Antibody recognition of a PqqA binding protein

The site on this gammaproteobacterial PqqA binding protein posed a mixed chemical problem. Its loops and strands set charged side chains among hydrophobic ones, so an antibody had to cover greasy surface while replacing the water around any polar group it buried. All structures and binding outcomes here were computed, and none came from an assay.

Target sequence: MIENHHIINIAPLHRFQWEEAQQCFVILYPEGMVQLNPTAGEILRRCDGQRCVTDIVRDLQNTFPEGGNAIAADVSDFLEAAQEHGWISIK

Starting antibody Fv: VH: EVQLQQSGAELVRPGALVKLSCKASGFSFSISSFHWVKQRPEQGLEWIGWIRLRNGFIIYDPRFRGKASITADTSSNTAYLQLSSLTSEDAAVYYCATLIIYEEEYDYYWGQGTTLTVSA VL: DIQMTQSPSSLFASLGGKVTITCKASQDILDLLAWFQHKPGKGPRLLIHYADELAPGIPSRFSGSGSGRDYSFSISNLEPEDIATYYCLQALKAHTFGGGTKLEIK

Computed backbone of the complex, before any changes:
Amino acid sequence: MIENHHIINIAPLHRFQWEEAQQCFVILYPEGMVQLNPTAGEILRRCDGQRCVTDIVRDLQNTFPEGGNAIAADVSDFLEAAQEHGWISIK
Amino acid sequence: EVQLQQSGAELVRPGALVKLSCKASGFSFSISSFHWVKQRPEQGLEWIGWIRLRNGFIIYDPRFRGKASITADTSSNTAYLQLSSLTSEDAAVYYCATLIIYEEEYDYYWGQGTTLTVSA
Amino acid sequence: DIQMTQSPSSLFASLGGKVTITCKASQDILDLLAWFQHKPGKGPRLLIHYADELAPGIPSRFSGSGSGRDYSFSISNLEPEDIATYYCLQALKAHTFGGGTKLEIK
């Protein structure tokens, strides 16, 4: 389970980047490409191997104040799914 | 140790249907992906399709739609390739493969291949 | 959907020499290009992924380069164990192998 103190990074062998042709963020991995919705992209761009979950949530709340208290749950739900897909690693 | 054990050689008649199997051990089957590859001596390797077991998503090469059907059974840790309406062009060696990632290393693991012969 | 054109279809080379194989994609594949070695009786062996990154345990005499649609693969200091057929594979949409290159060494 991902906890608030866990530091989140993009998993080995995966590349997170913006794609102009698709106008979205993507994850590249050895078996393909995943197109990301804007929310997933904003969360993953903060998964830098230095921020913990709490830091990610705080940064997103500062950047998108309209998201309010829902951001923490959205981040938690997304990070659980991302871990299940193997896109992120925890320190 | 990762192992993919494929079913034995098949000799079948034109127009028939065959189901090939690939039994996995040594890794977590239910979160893996499995690829099927056709190999003919003069035509090289052809990717048939892929099943991602985590969500059941399947992709086929367009040339194999209607010919191939990929399924899996998590209770037996076995992936399957079904081929229908067999012709001499389906005679080949068929491989299953999976990509295994551990730590920061990865490799493709391949079954031993299943030879399919289609009699005239 | 994505076509892969691999050249040449066969090669003869000398021990200790160097060979280069190319693959051209029908569209940009974002460096999602792998190179495999295939020997009779064995499954293909991954050599290079992401166009230019060596797979674990692969000697540095193997190399890859390229981007967009145009990719190259080279083997230097050829050894007898390099006798094999080599394939590129695009992994962006579905997967497509190149036609293969049979390498023989004399």
């Amino acid at each position: 389970m991902i906890e608030n103190h866990h530091i989140i990074n993009i998993a080995p062998l995966h590349r997170f980047q913006w794609e102009e042709a698709q106008q979205c963020f993507v994850i590249l991995y050895p078996e393909g490409m995943v197109q990301l919705n804007p929310t997933a992209g904003e969360i993953l761009r903060r998964c830098d191997g230095q921020r913990c979950v709490t830091d990610i949530v705080r940064d997103l709340q500062n950047t998108f104040p309209e998201g309010g208290n829902a951001i923490a749950a959205d981040v938690s739900d997304f990070l659980e799914a991302a871990q299940e897909h193997g896109w992120i690693s925890i320190k | 140790e990762v192992q993919l054990q494929q079913s034995g050689a098949e000799l079948v008649r034109p127009g028939a249907l065959v189901k090939l199997s690939c039994k996995a051990s040594g890794f977590s089957f239910s979160i893996s992906s499995f690829h099927w590859v056709k190999q003919r001596p003069e035509q090289g390797l052809e990717w048939i399709g892929w099943i991602r077991l985590r969500n059941g998503f399947i992709i086929y090469d367009p040339r194999f739609r209607g010919k191939a059907s990929i399924t899996a059974d998590t209770s037996s840790n076995t992936a399957y390739l079904q081929l229908s309406s067999l012709t001499s062009e389906d005679a080949a060696v068929y491989y299953c493969a999976t990509l295994i990632i551990y730590e920061e290393e990865y490799d493709y693991y391949w079954g031993q291949g299943t030879t399919l012969t289609v009699s005239a | 959907d994505i076509q892969m054109t691999q050249s040449p279809s066969s090669l003869f080379a000398s021990l200790g020499g160097k060979v280069t194989i190319t693959c051209k994609a029908s569209q940009d594949i974002l460096d999602l290009l792998a190179w495999f070695q295939h020997k009779p009786g064995k499954g293909p062996r991954l050599l290079i992924h992401y166009a230019d990154e060596l797979a674990p345990g692969i000697p540095s005499r193997f190399s890859g380069s390229g981007s967009g649609r145009d990719y190259s693969f080279s083997i230097s200091n050829l050894e007898p164990e390099d006798i094999a057929t080599y394939y590129c594979l695009q992994a962006l949409k579905a997967h497509t192998f190149g036609g293969g290159t049979k390498l023989e060494i004399k």

Numbering ran sequentially along each chain. Residues named without a chain belong to the target.

The first mutant swapped heavy-chain N to G at position 55 and E to V at position 105, and light-chain K to N at position 93. None of the old residues had steady target contacts. Predicted binding showed a gain over the start, making this the baseline. Only the valine reached the target, grazing L13, so the contacts left the gain unexplained.

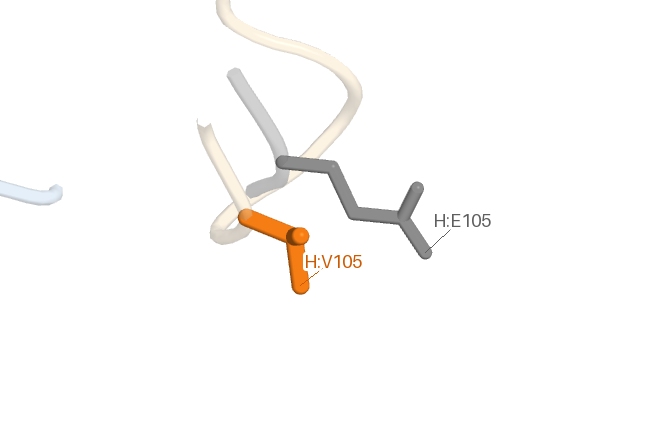
Heavy-chain E to V at position 105, old side chain gray and new orange, with no target residue (blue elsewhere) near enough to draw. Dashes in these pictures mark polar contacts in a single prediction; the text follows the consensus of the predictions, so the two can differ.

Next came heavy-chain S to A at position 33, E to D at 104 and Y to R at 108, with light-chain Y to S at 50. Heavy-chain S33 had hydrogen-bonded to E31, heavy-chain E104 had touched P12, and heavy-chain Y108 had grazed P30 and E31. Light-chain Y50 had hydrogen-bonded to the backbone of L13, L28 and Y29. The modelled antibody appeared to bind less tightly. The arginine paired with E31, but probably could not repay the lost hydrogen bonds and a broken salt bridge between light-chain E53 and R15.

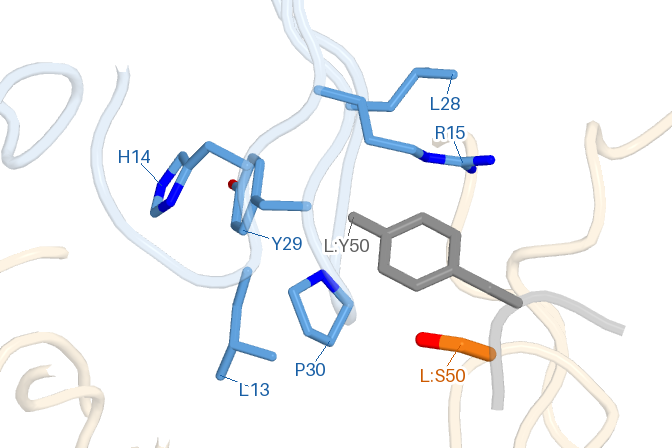
Light-chain Y to S at position 50, with L13, L28 and Y29.

The third mutant combined heavy-chain S to L at position 33, R to W at 54 and Y to T at 108 with light-chain L to E at 30. The serine and tyrosine had adjoined E31, the arginine E84 through G86, and the leucine E19 and L28. This was a large predicted loss, with no reliable complex. Crowding near E31 or repulsion from E19 might have contributed.

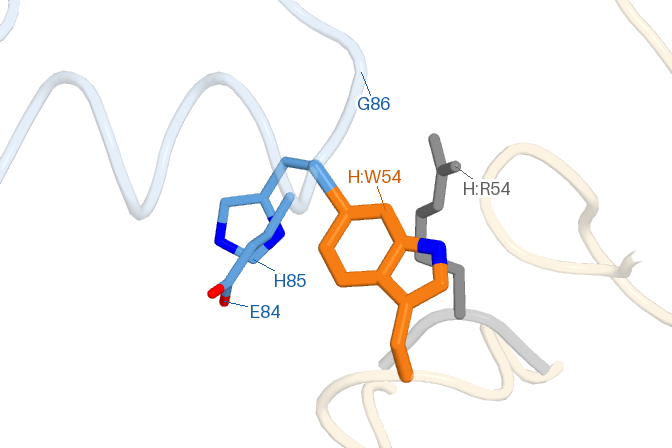
Heavy-chain R to W at position 54, with E84, H85 and G86.

Binding was then examined for heavy-chain E to D at position 104, beside P12, with light-chain A to S at noncontacting position 55 and L to K at 92, against M33. The computed result was rough parity, and the baseline stayed. Aspartate still met P12 and lysine M33, perhaps through its hydrocarbon stem.

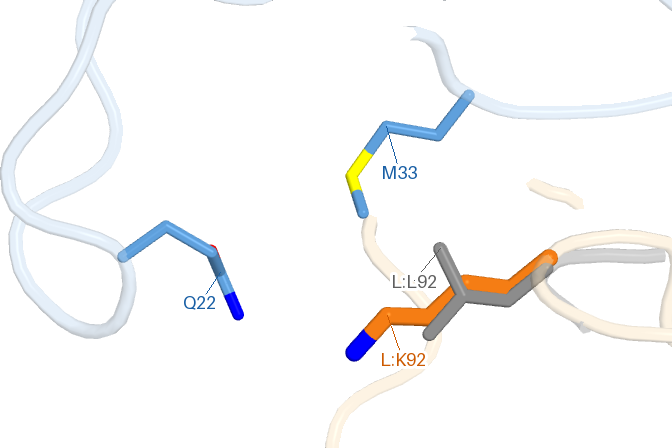
Light-chain L to K at position 92, with Q22 and M33.

The fifth mutant carried heavy-chain L to I at position 99, against P30 and E31, and light-chain Y to E at backbone-binding position 50 and L to Y at 92, beside M33. It was predicted to bind far less tightly. No dependable arrangement emerged, although a carboxylate would plausibly be unwelcome near backbone carbonyls.

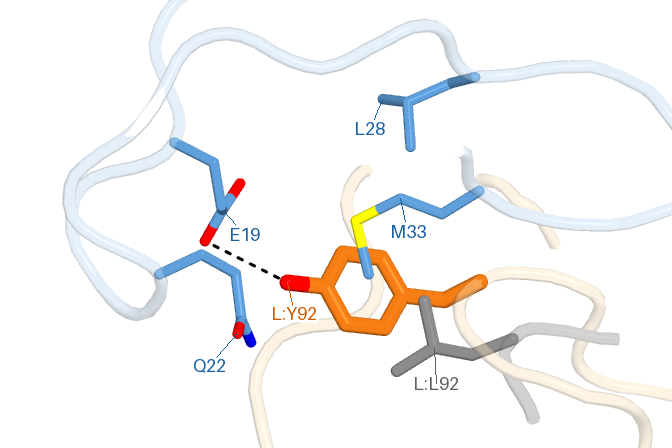
Light-chain L to Y at position 92, with L28 and M33.

The sixth swapped heavy-chain Y to A at position 106 and light-chain L to H at 30. The tyrosine had rested against L13 and P30, the leucine against E19 and L28. The pair was a predicted gain and entered the baseline. Histidine hydrogen-bonded to E19 while touching L28 and M33, apparently suiting this partly polar patch. Alanine only brushed L13, but light-chain H49 now met L13, and heavy-chain I101 and light-chain Y50 reached P30. Either swap could have been responsible.

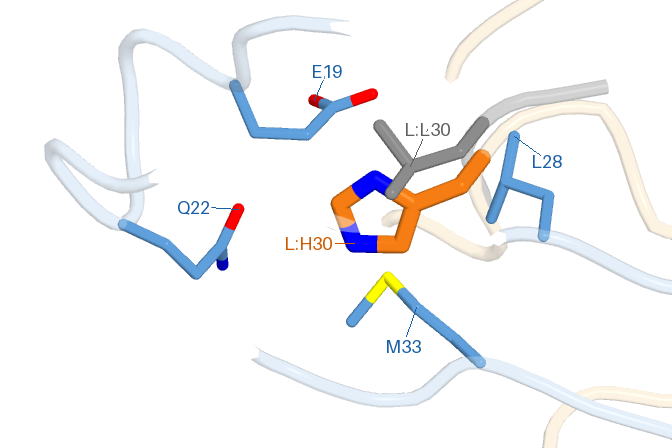
Light-chain L to H at position 30, with E19, L28 and M33.

The next mutant changed heavy-chain E to G at position 103 and V to S at 105, which had grazed P12 and L13, respectively. It also changed light-chain H to K at 30, the E19 partner, and N to K at 93, by then bonded to the M33 backbone. The computed result was a loss relative to the baseline. Light-chain K30 formed a salt bridge with E19, but light-chain K93 lost the backbone bond, possibly the more valuable interaction.

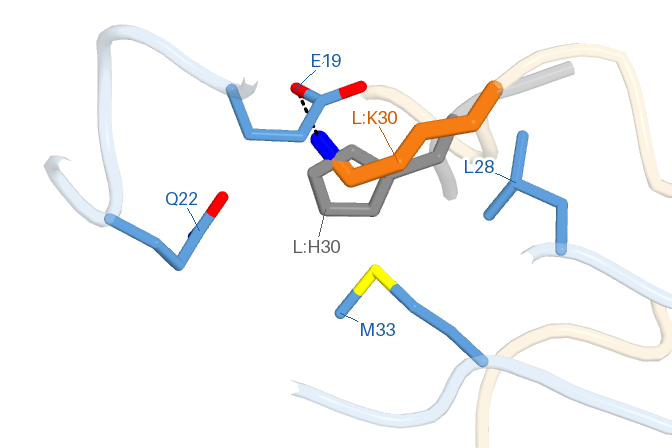
Light-chain H to K at position 30, with E19, L28 and M33.

Four heavy-chain swaps followed: S to T at position 28, F to I at 57, I to L at 58 and Y to S at 108. Only the phenylalanine and tyrosine had brushed the target, at Y29 and E31, respectively. This mutant was predicted to bind more tightly and became the baseline. The new side chains added no contacts, but light-chain N93 gained a backbone-to-backbone hydrogen bond with E31, suggesting an indirect effect.

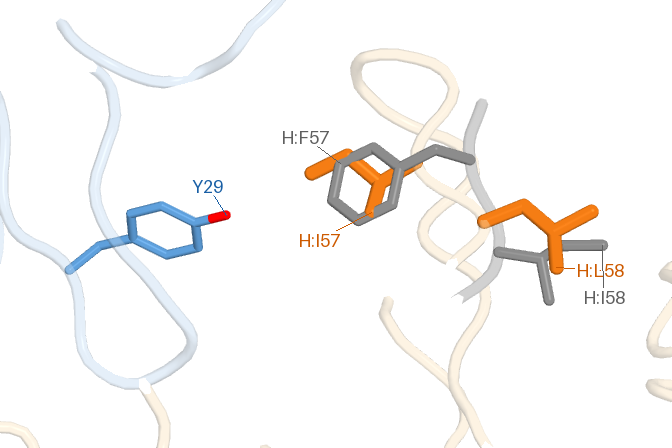
Heavy-chain F to I at position 57 and I to L at 58, with Y29.

The ninth mutant swapped heavy-chain S to D at position 33, H to Y at 35, R to G at 54 and E to D at 104. Serine and histidine had hydrogen-bonded to E31 and arginine to the E84 backbone, while glutamate had touched P12. The set was a large loss for predicted binding and gave no trustworthy structure. Placing an acid and a bulkier ring beside E31 likely spoiled its pocket.

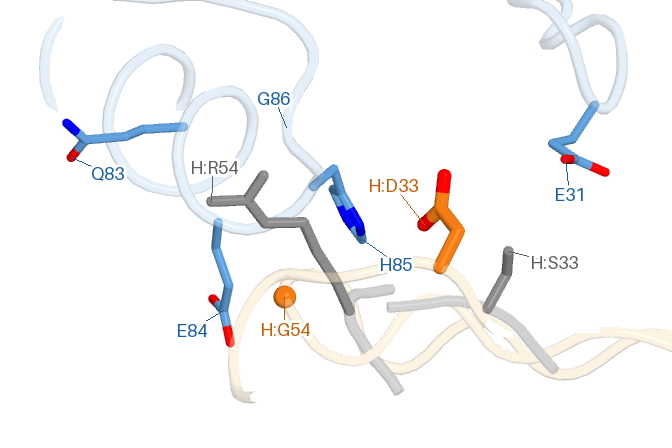
Heavy-chain R to G at position 54 and S to D at 33, with E31, E84 and H85.

Binding was next examined for light-chain Y to F at position 50, the partner of the L13, L28 and Y29 backbone, and L to F at 92, against M33. The prediction fell far below the baseline. Both new rings packed against the target, but light-chain F50 made no hydrogen bonds, and light-chain A91 and N93 lost backbone bonds to G32 and E31. The missing hydroxyl was the likeliest cause, although the second swap prevented a clean assignment.

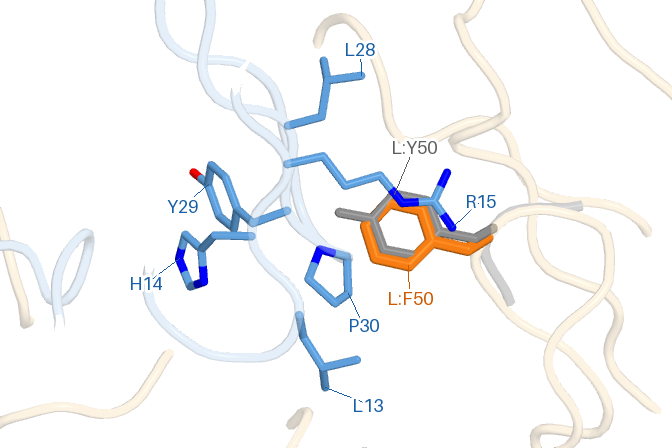
Light-chain Y to F at position 50, with L13, L28 and Y29.

Another mutant joined heavy-chain I to F at position 101, against L13 and P30, to light-chain Y to L at 50, E to W at 53 and L to I at 92. Those three had engaged the target backbone, R15 and M33, respectively. The modelled antibody appeared to bind much more weakly. Phenylalanine kept its neighbours, but the tyrosine's bonds and the R15 salt bridge vanished and M33 contact faded. Hydrophobic bulk apparently could not replace polar pairing.

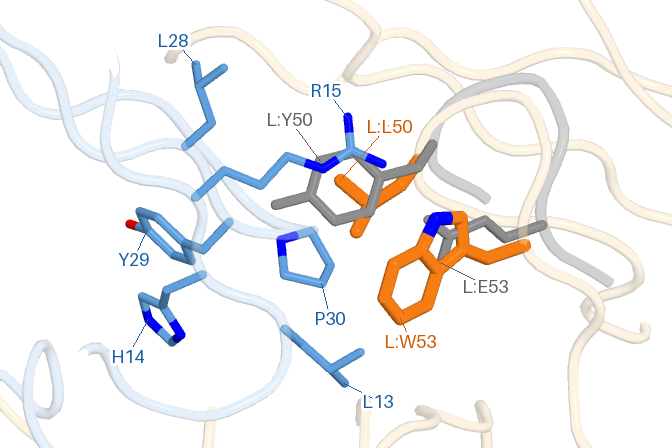
Light-chain Y to L at position 50 and E to W at 53, with L13, R15 and P30.

The twelfth swapped heavy-chain W to Y at position 50, against Y29 and E31, and light-chain H to N at 30, Y to I at 50 and N to H at 93. The old histidine had bonded to E19, and the other two light-chain residues to target backbone. This was a large predicted loss. The new tyrosine bonded to Y29, probably too little compensation for the hydrogen bonds lost at all three light-chain positions.

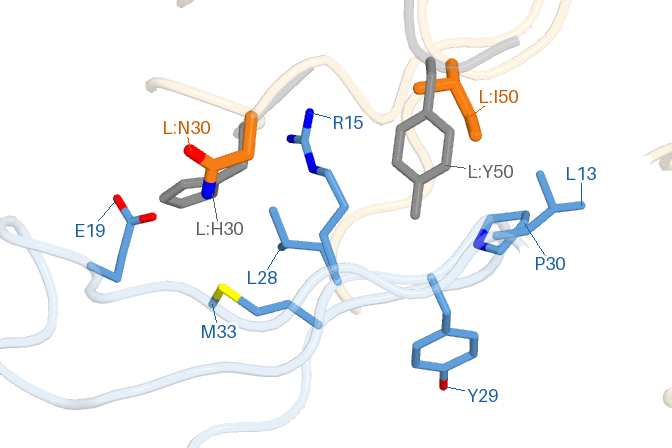
Light-chain Y to I at position 50 and H to N at 30, with E19, L28 and P30.

Then came heavy-chain R to K at position 54 and E to M at 104, with light-chain Y to R at 50 and N to D at 93. The glutamate had touched P12, and the others had bonded to target backbone. The computed result was a steep loss against the baseline. Disruption of those bonds was plausible, but no reliable complex was available to show it.

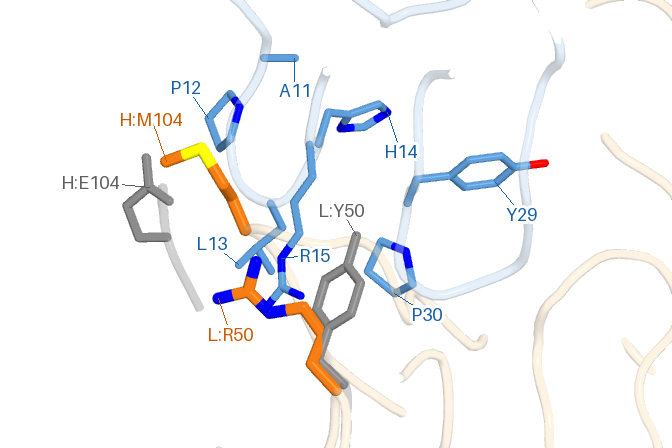
Light-chain Y to R at position 50 and heavy-chain E to M at 104, overlaid on the baseline's pose, with P12, L13 and R15.

The fourteenth mutant changed light-chain L to F at position 32, against L28 and G32, and H to R at framework position 49, against L13. It was expected to bind far less tightly and could not be placed with confidence. The ring might have crowded G32, or the arginine repelled R15.

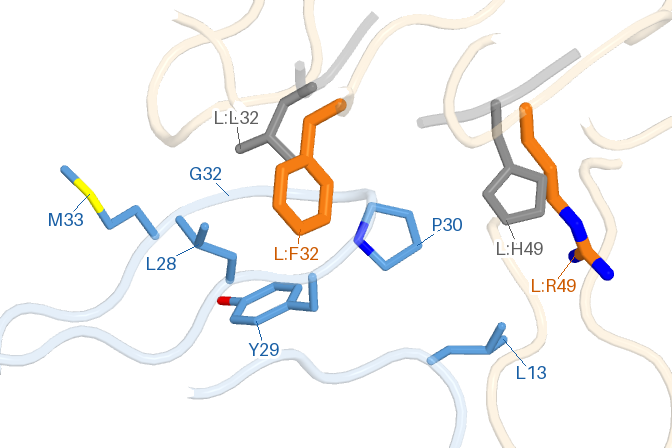
Light-chain L to F at position 32 and H to R at 49, with L13, L28 and G32.

The fifteenth combined heavy-chain L to I at position 99, against P30 and E31, and E to W at 103, grazing P12, with light-chain Y to M at backbone-binding position 50. The combination was a large loss for modelled binding. Isoleucine kept only E31, and tryptophan found no steady partner. Methionine lay against R15, L28 and Y29 without hydrogen bonding, again suggesting that packing alone was insufficient.

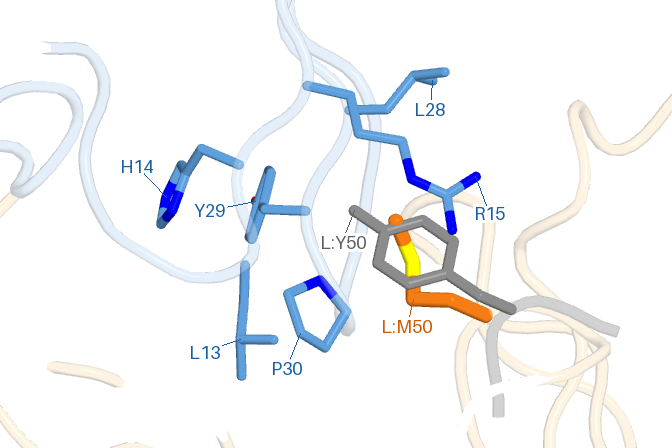
Light-chain Y to M at position 50, with R15, L28 and Y29.

The best design overall was the eighth mutant, which also carried the swaps of the first and sixth. It had a confidently modelled interface and was predicted to bind far better than the start.

Final antibody Fv: VH: EVQLQQSGAELVRPGALVKLSCKASGFTFSISSFHWVKQRPEQGLEWIGWIRLRGGILIYDPRFRGKASITADTSSNTAYLQLSSLTSEDAAVYYCATLIIYEEVADSYWGQGTTLTVSA VL: DIQMTQSPSSLFASLGGKVTITCKASQDIHDLLAWFQHKPGKGPRLLIHYADELAPGIPSRFSGSGSGRDYSFSISNLEPEDIATYYCLQALNAHTFGGGTKLEIK

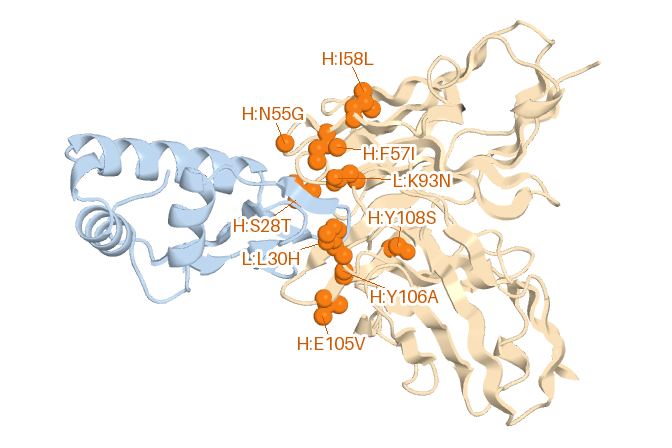
The final complex, target pale blue and antibody pale orange, with side chains differing from the start as orange spheres.

The predictions favored a binder that satisfied the target's backbone as well as its side chains. The clearest preference was for tyrosine at light-chain position 50: every mutant replacing it lost ground, though each carried other swaps. The best design also bonded to the E31 to M33 backbone through light-chain A91, N93 and H95, and to the E84 and H85 backbone through heavy-chain R54 and R52. It met E31 with compact donors, heavy-chain S33 and H35, E19 with light-chain H30, and R15 with acidic light-chain E53. Hydrophobic heavy-chain W50, L99 and I101 and light-chain L32 and L92 covered L13 and the stretch from L28 to M33.

Smaller side chains were acceptable at heavy-chain positions 106 and 108. The predictions disfavored combinations that put bulk or negative charge beside E31, enlarged light-chain positions 32 and 49, or traded hydrogen bonds for hydrophobic contact alone.